User: The target is an ISL3 family transposase from Roseburia, possibly just one domain: MCNCMDEVLEKMCGMENIEQVLPPIEVISERAYLEFTVKEKGKKRERKLPVLLSRCPFCGEPYDEKKKS
The starting antibody Fv has a heavy chain (HC) and a light chain (LC): VH: EVQLVESGGGLIQPGGSLRLSCAASGLTVSSYGMHWVRQAPGKGLEWVSVLYTNGNTNYADSVKGRFTISRNNSKNTLYLQMNSLRAEDTAIYYCARNRFFRLASWGQGTLVTVSS VL: DIQMTQSPSSVSASVGDRVTITCRASQGIYTQLAWYQQKPGKAPQLLIYAATNLQSGVPPRFSGSGSGTDFTLTITSLQPEDFASYYCQQANNGRSWTFGGGTKVEIK

Computed backbone of the complex, before any changes:
Amino acid sequence: MCNCMDEVLEKMCGMENIEQVLPPIEVISERAYLEFTVKEKGKKRERKLPVLLSRCPFCGEPYDEKKKS
Amino acid sequence: EVQLVESGGGLIQPGGSLRLSCAASGLTVSSYGMHWVRQAPGKGLEWVSVLYTNGNTNYADSVKGRFTISRNNSKNTLYLQMNSLRAEDTAIYYCARNRFFRLASWGQGTLVTVSS
Amino acid sequence: DIQMTQSPSSVSASVGDRVTITCRASQGIYTQLAWYQQKPGKAPQLLIYAATNLQSGVPPRFSGSGSGTDFTLTITSLQPEDFASYYCQQANNGRSWTFGGGTKVEIK
């Protein structure tokens, strides 16, 4: 598993004008996600739908589990 | 599996110096923020220091100017150089790996006793 | 600096009891709070992260709640292996790292 998101968060922590960072990481799988706004049939309100990525959006490495060396 | 193994603790007189080591396996120490956390006997956890991947460091006020965090990437080892030791530095010292602002992996600790 | 006020400092309870531990941050931290369990003579272990999410392998009797400044760890049916100390922790986005004072849970 790569560390790209950890490095991005560290860089954001170094920016003086940023008070809090809420990373787009699904906490159980530790995968990055994209968030869609959807309107469901028969519902009045929109909702947020996170879609997990299969690869890191920064380096392209797959999120699948592999044997470690 | 991530393993962190601390060593270098022992008995030292006040004013002395000691270097702690944290040998890592299953992770590359230069790829993550790495921390030292201590716990005085019978007391709670106290954060001590962090070394980030870019080399930036930070320290608790109680240890600034006396302690230095560092790493040796070829040995995959984190260090804590402790100078001008005081009795209140007596504690078990843990190393830990940062993941997304939490300490997900911990070593078992090494005891430092500062006593006359 | 963000101070973490944790209470109670200790609790004595029986197997099967519900135990509630609270942490209060001196300023808002959204849901960026972790809970750790430390059994006697052992290193701490991550129990809950992002205020509500159980670390892999943690039994469902543990739960976390809260956001902003007030956070709660709950054990819904205390078991003998839950005799431990519990700590909350915030990181102020990596700028400062603060633990609560701890709560010792004693099983009668």
């Amino acid at each position: 598993m790569c560390n790209c998101m950890d490095e991005v968060l560290e860089k954001m922590c170094g920016m003086e004008n940023i008070e809090q960072v809420l990373p787009p990481i699904e906490v159980i799988s530790e995968r990055a996600y994209l968030e869609f706004t959807v309107k469901e049939k028969g519902k009045k309100r929109e909702r947020k739908l996170p879609v997990l990525l299969s690869r890191c959006p920064f380096c392209g490495e797959p999120y699948d589990e592999k044997k470690k060396s | 599996e991530v393993q962190l193994v601390e060593s270098g603790g022992g008995l030292i007189q006040p004013g002395g110096s000691l270097r702690l080591s944290c040998a890592a396996s299953g992770l590359t120490v230069s790829s993550y923020g790495m921390h030292w956390v201590r716990q005085a006997p019978g007391k709670g956890l106290e954060w001590v220091s962090v070394l980030y991947t870019n080399g930036n460091t930070n320290y608790a006020d109680s240890v600034k100017g006396r302690f230095t965090i560092s790493r040796n990437n070829s040995k995959n080892t984190l260090y804590l150089q402790m100078n001008s030791l005081r009795a209140e530095d007596t504690a078990i010292y843990y190393c830990a790996r940062n993941r997304f602002f939490r300490l997900a992996s911990w070593g078992q600790g090494t005891l430092v006793t500062v006593s006359s | 600096d963000i101070q973490m006020t944790q209470s109670p400092s200790s609790v004595s309870a029986s197997v099967g009891d519900r135990v509630t531990i609270t942490c209060r941050a001196s300023q808002g931290i959204y849901t960026q709070l972790a809970w750790y369990q430390q059994k006697p003579g052992k290193a701490p272990q991550l129990l809950i992260y992002a205020a509500t999410n159980l670390q892999s392998g943690v039994p469902p009797r543990f739960s976390g709640s809260g956001s902003g400044t007030d956070f709660t760890l709950t054990i819904t049916s205390l078991q003998p292996e839950d005799f431990a100390s519990y700590y909350c922790q915030q990181a102020n986005n990596g700028r400062s790292w603060t633990f609560g004072g701890g709560t010792k849970v004693e099983i009668k």
How does it sit on the target?

Reply: It has no dependable pose. All structures and outcomes here come from computer prediction, with no laboratory measurement behind them. Each step is compared with the reference, the best design so far. Numbering runs sequentially along each chain, and residues without an HC or LC label are the target's.

User: The first step pairs HC S31D in CDR-H1 with HC R99E in CDR-H3, neither with known contacts. Which direction does predicted binding move?

Reply: Downward, so the starting design remains the reference. The pose is still unresolved. Both mutations make the binder more negative, which may suit the target's acidic stretches poorly.

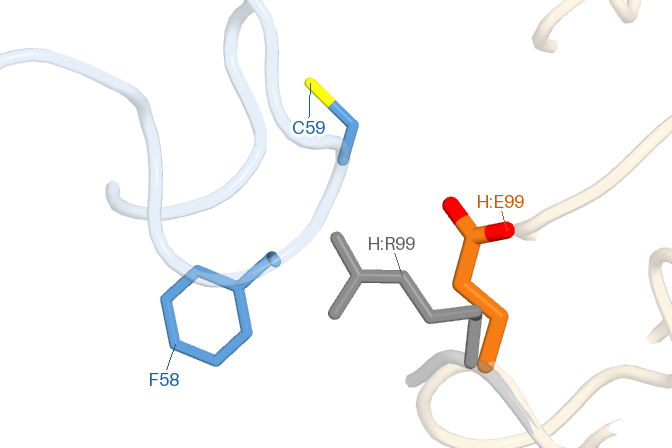
HC R99E with target F58 and C59, the old binder overlaid on the new pose; the old side chain is gray, the new one orange and the target blue. Only one of the repeated predictions is pictured each time, with dashes for its possible hydrogen bonds; the text follows the consensus of the predictions, so the two can differ.

User: Is modelled binding worse or better with HC R99K plus framework mutation LC Y49W, again without known contacts?

Reply: Neither; it is about the same, and the reference stays. No clear pose emerges. Both swaps are conservative, keeping a positive charge and an aromatic ring.

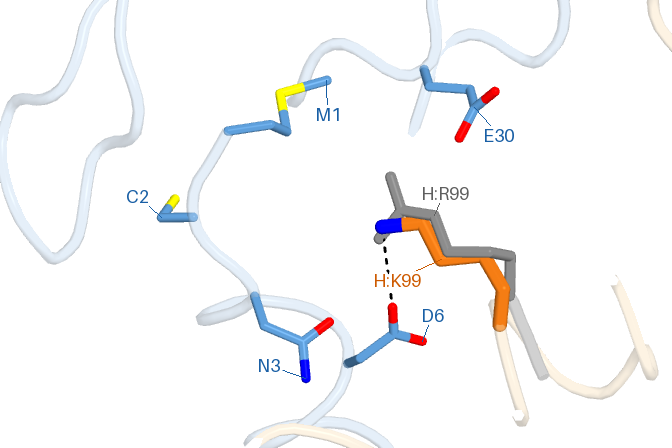
HC R99K with target M1, C2, N3, D6 and E30.

User: HC N98, in CDR-H3, has no established partner either. What happens to predicted binding if we go with HC N98K?

Reply: It improves, and this becomes the reference. A pose appears in which the lysine forms salt bridges with D6 and E10 and packs against E10. These acids lie one helical turn apart, so a single positive side chain can reach both and plausibly anchor the loop.

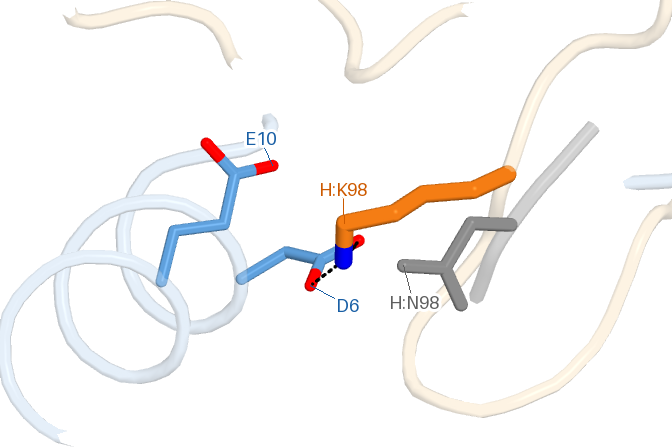
HC N98K with target D6 and E10.

User: Neighboring HC R97 makes no lasting target contact. Can HC R97E be regarded as beneficial in the model?

Reply: No, it is detrimental and is dropped. The glutamate finds no partner either. LC A50 gains packing on V27, while HC T53 loses it on E7. Reversing a charge near an acidic surface, or disturbing the loop's base, could be responsible.

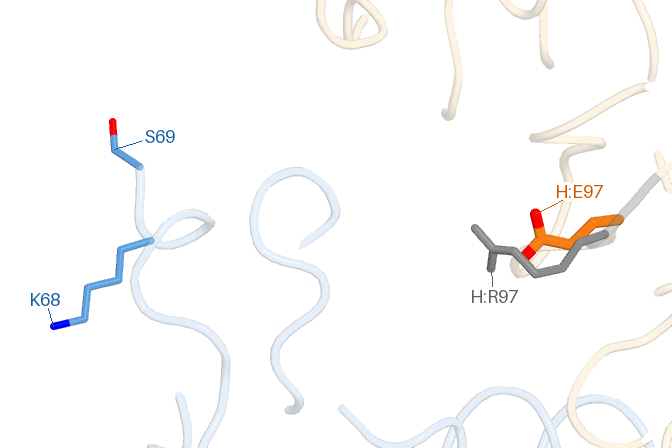
HC R97E with target K68 and S69.

User: LC R95, in CDR-L3, hydrogen-bonds to the M15 backbone. Which way does computed binding move with LC R95N?

Reply: Nowhere; it stays roughly flat, and the reference stands. The asparagine has no steady contact, HC T53 leaves E7 and LC Y30 leaves Q20, while the HC G33 backbone gains a hydrogen bond to E10. The arginine's bond appears dispensable.

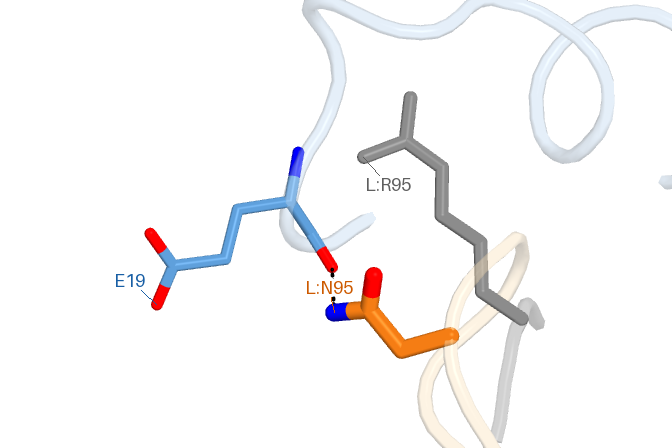
LC R95N with target E19, the old binder overlaid on the new pose.

User: HC R102, in CDR-H3, forms a salt bridge with E30, and LC Y49 hydrogen-bonds to the I28 backbone. Is predicted binding worse or better with HC R102Y and LC Y49L?

Reply: Better, and both are carried forward. HC Y102 only grazes V27, but LC L49 and LC A50 pack against it, and LC Q32 packs on L22. HC K98 loses its E10 bridge and HC T53 its E7 contact. Covering hydrophobic loop residues may outweigh the lost polar bonds, though neither mutation can take the credit alone.

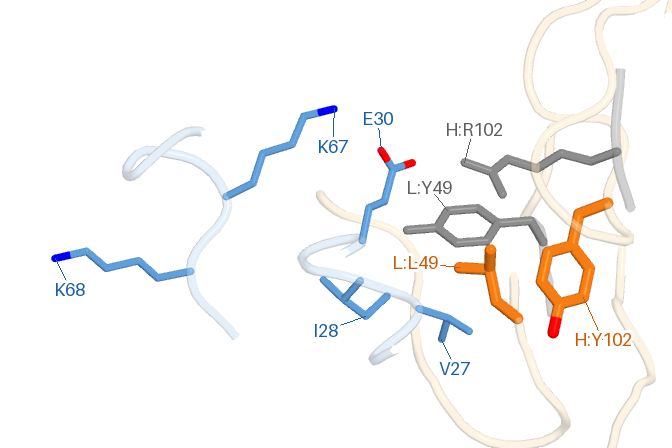
LC Y49L and HC R102Y with target V27, I28, E30, K67 and K68.

User: HC F100, in CDR-H3, packs against M5, D6, L9, I25 and E30, and its backbone hydrogen-bonds to D6. What happens in the model with HC F100H?

Reply: Binding is predicted to weaken, so phenylalanine stays. Histidine keeps the backbone bond, adds a hydrogen bond to D6, and packs only on L9 and I25. HC F101 also loses L9. A smaller, polar ring probably fills this largely greasy site less well.

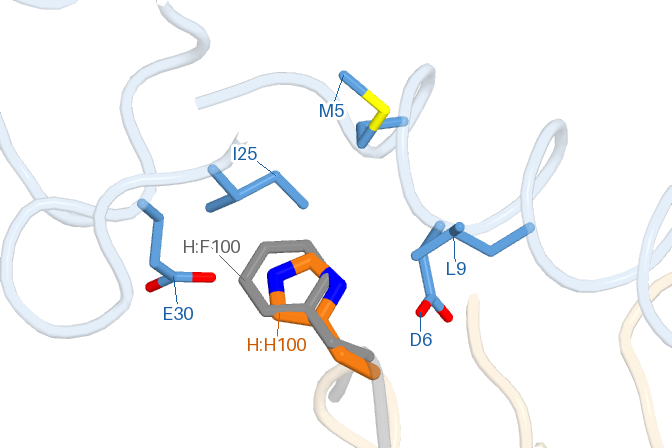
HC F100H with target M5, D6, L9, I25 and E30.

User: LC L49 rests against V27. Can LC L49V be regarded as beneficial for predicted engagement?

Reply: No, it is detrimental, and leucine is retained. Valine still packs on V27, and HC K98 even regains its E10 bridge, so the contacts don't explain the decline. The shorter side chain may fit less snugly.

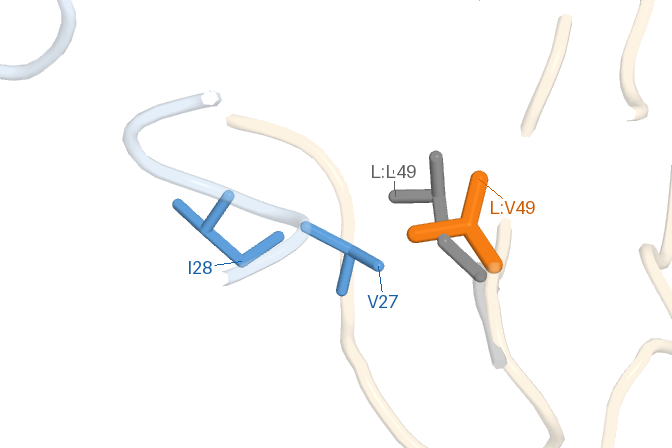
LC L49V with target V27 and I28.

User: HC K98 now bridges to D6, and LC L49 contacts V27. Where does modelled binding go with HC K98L plus LC L49G?

Reply: Sharply downward, and both are discarded. HC L98 hardly reaches D6, and LC G49 hardly reaches V27. LC A50 loses V27, and LC N53 loses V27 and I28. New contacts, HC R97 with E30, HC Y102 with V27 and LC L54 with E26, don't compensate. The lost salt bridge and the loosened hydrophobic patch could both contribute.

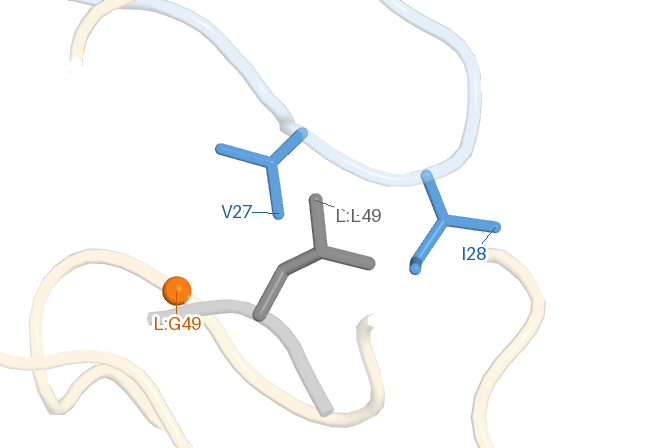
LC L49G with target V27 and I28.

User: The HC S31 backbone hydrogen-bonds to N3. Is computed binding worse or better with HC S31F plus LC L49I, at the V27 contact?

Reply: Much worse, so the reference holds. Both contacts survive, and the HC G33 backbone gains a bond to E10, while LC Q32 loses L22. That hardly accounts for so large a drop. Bulk at HC 31 or branching near the backbone at LC 49 might be at fault.

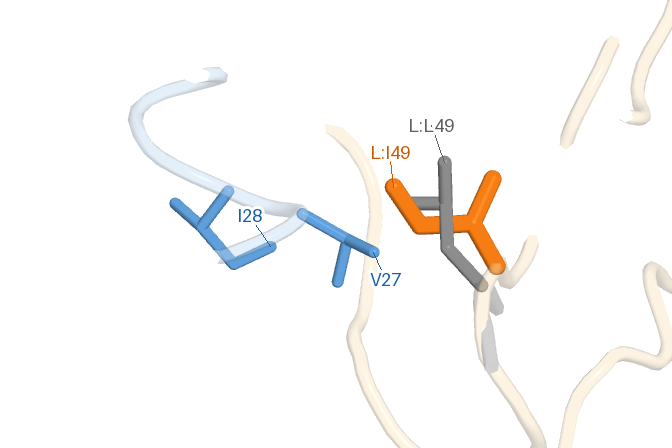
LC L49I with target V27 and I28.

User: HC R99 bridges to D6 and E30 and packs on E30; the backbone of LC G28, in CDR-L1, bonds to Q20. What happens to predicted binding with HC R99N and LC G28N?

Reply: It gets weaker, and neither is kept. HC N99 retains only the packing, LC N28 merely brushes E19, and HC T53 loses its hold on E10. HC R97 and HC K98 pick up bridges to E30 and E10, and LC Y30 bonds to E19. Losing the arginine's double bridge is a plausible cost, though the glycine may matter too.

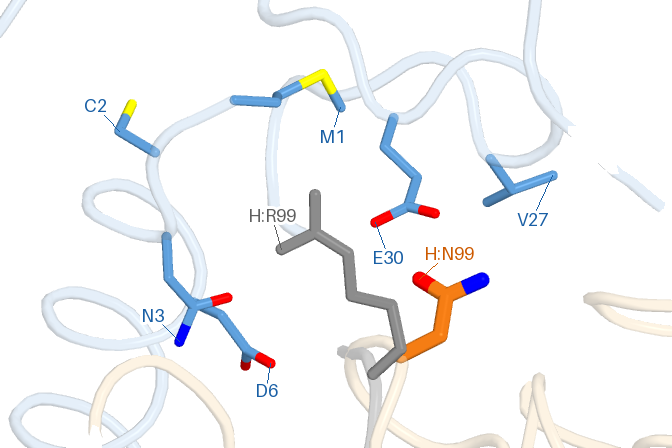
HC R99N with target M1, C2, N3, D6, V27 and E30.

User: HC Y52, in CDR-H2, packs on E10, and LC R95 now bonds to the backbones of C13, M15 and I18. Can HC Y52F with LC R95L be regarded as beneficial?

Reply: No, the pair is predicted to be inconsequential, and the reference stays. HC F52 still packs on E10, suggesting the ring suffices. LC L95 barely meets C13. The arginine again looks replaceable, perhaps because water satisfies those backbone groups equally well.

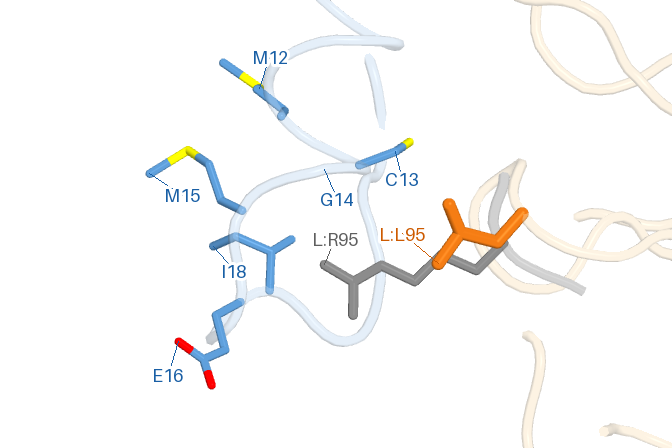
LC R95L with target M12, C13, G14, M15, E16 and I18.

User: HC A104, in CDR-H3, has no steady target contact. LC Q32, in CDR-L1, bonds to the V21 backbone and packs on L22. Which direction does predicted binding move with HC A104V and LC Q32E?

Reply: Upward, making this the reference. HC V104 also lacks a steady contact, LC E32 only skims Q20, L22 and P23, and HC R99 loses its packing on E30. The contacts don't explain the gain; an indirect effect on loop shape is possible.

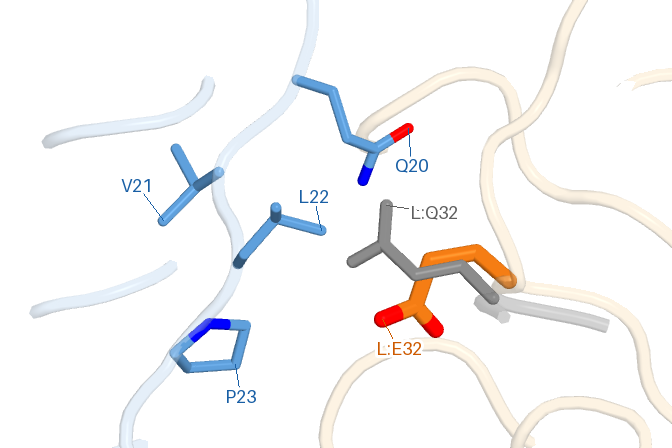
LC Q32E with target Q20, V21, L22 and P23.

User: HC S31 bonds to and packs on N3, while LC A50, in CDR-L2, packs on V27. Is modelled binding worse or better with HC S31L and LC A50F?

Reply: Far worse, and both are dropped. The design no longer has a reliable pose. Each mutation enlarges a small residue lying close to the target, so crowding at either site is plausible.

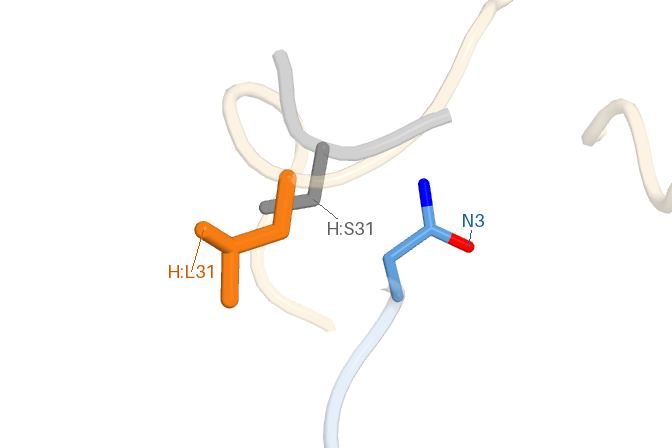
HC S31L with target N3.

User: HC R99 bridges D6 and E30, and HC F100 occupies the site around M5, L9 and I25. What happens to computed binding with HC R99I plus HC F100Y?

Reply: It weakens greatly, leaving the reference in place. Again the pose becomes uncertain. Isoleucine cannot form salt bridges, and tyrosine brings a hydroxyl to a mostly nonpolar site; their effects can't be separated here.

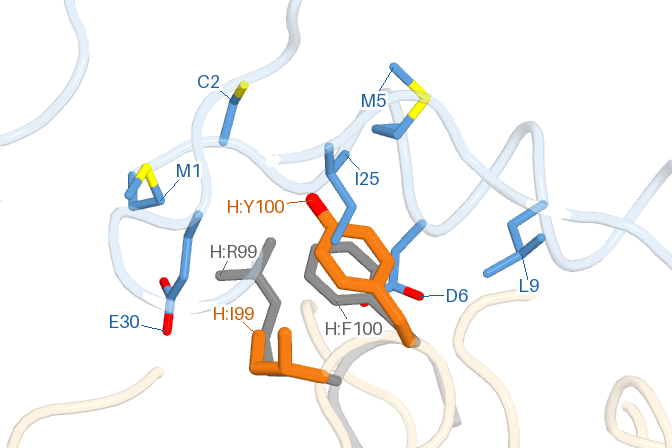
HC F100Y and HC R99I with target M1, C2, M5, D6, L9, I25 and E30.

User: With HC F100 still making those contacts, can HC F100H be regarded as beneficial on the current reference?

Reply: No, it is again predicted to be detrimental and is rejected. Histidine keeps the D6 backbone bond and packs on L9, I25 and E30, but not M5 or D6. HC R99 regains packing on E30, while HC Y32 loses N3. Both histidine variants give up M5, suggesting that contact matters.

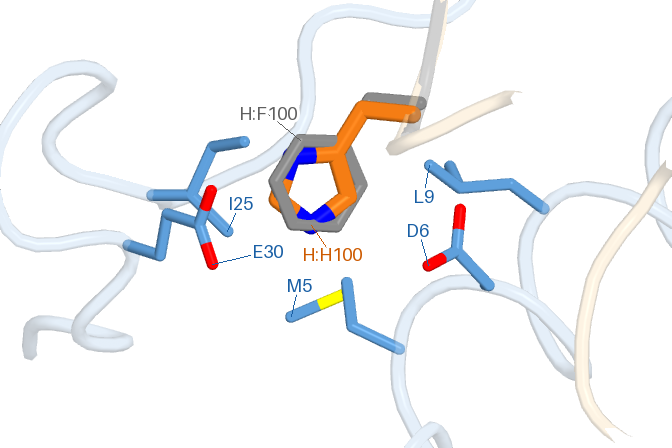
HC F100H with target M5, D6, L9, I25 and E30.

User: At that same site, which way does predicted binding move with HC F100W?

Reply: Downward, so phenylalanine remains. Tryptophan keeps the backbone bond and packs on M5, L9, I25, E30 and now V27, but no longer on D6. Since it retains M5, that contact alone is not enough. The site seems to suit phenylalanine's size and shape.

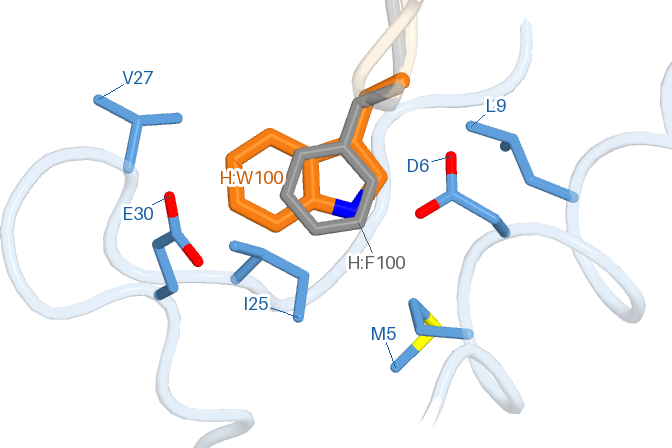
HC F100W with target M5, D6, L9, I25, V27 and E30.

User: HC K98 currently bridges both D6 and E10. Is modelled binding worse or better with HC K98N?

Reply: Better, and it becomes the reference. The restored asparagine scarcely touches D6, while the HC N54 backbone gains a hydrogen bond to E10. Lysine helped when there was no pose. With the interface established, a smaller residue may let CDR-H2 settle against the helix.

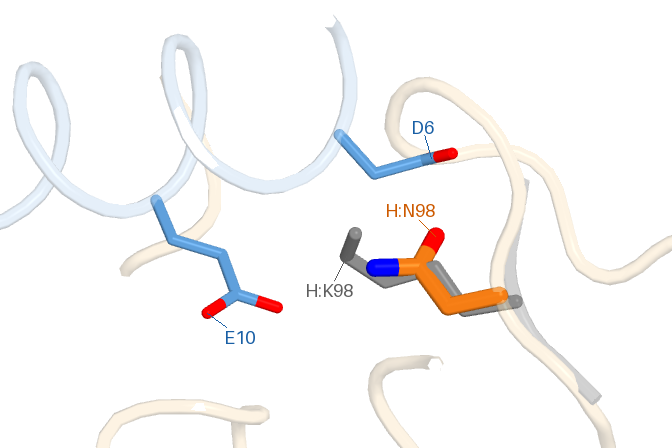
HC K98N with target D6 and E10.

User: Which design is best overall?

Reply: This latest one, predicted to bind far better than the start and with a confident interface. It carries HC R102Y, HC A104V, LC Q32E and LC Y49L.
Its sequences are: VH: EVQLVESGGGLIQPGGSLRLSCAASGLTVSSYGMHWVRQAPGKGLEWVSVLYTNGNTNYADSVKGRFTISRNNSKNTLYLQMNSLRAEDTAIYYCARNRFFYLVSWGQGTLVTVSS VL: DIQMTQSPSSVSASVGDRVTITCRASQGIYTELAWYQQKPGKAPQLLILAATNLQSGVPPRFSGSGSGTDFTLTITSLQPEDFASYYCQQANNGRSWTFGGGTKVEIK

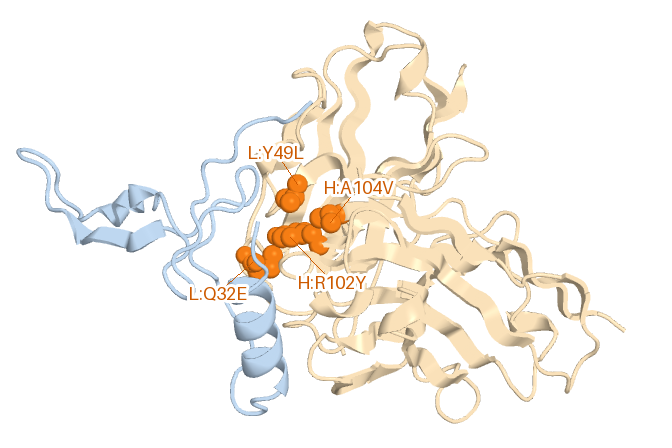
The whole final complex, target pale blue and binder pale orange, with side chains that differ from the start as orange spheres.

User: What does this target want from a binder?

Reply: The predictions favor phenylalanine at HC 100 against M5, L9 and I25, beside an arginine at HC 99 bridging D6 and E30. CDR-H2 holds E10 through an aromatic ring at HC 52 and hydrogen bonds from HC T53 and HC N54. On the other chain, they favor leucine at LC 49, covering V27 with LC A50 and LC N53. LC Y30, LC E32 and LC N93 line the Q20 to L22 stretch, while LC 95 tolerates change and HC 98 needs no charge in the finished interface.

They disfavor histidine or tryptophan at HC 100, valine at LC 49 and glutamate at HC 97. On the less certain evidence of paired mutations, they also argue against removing the charge at HC 99, placing glycine or isoleucine at LC 49, and adding bulk at HC 31 or LC 50.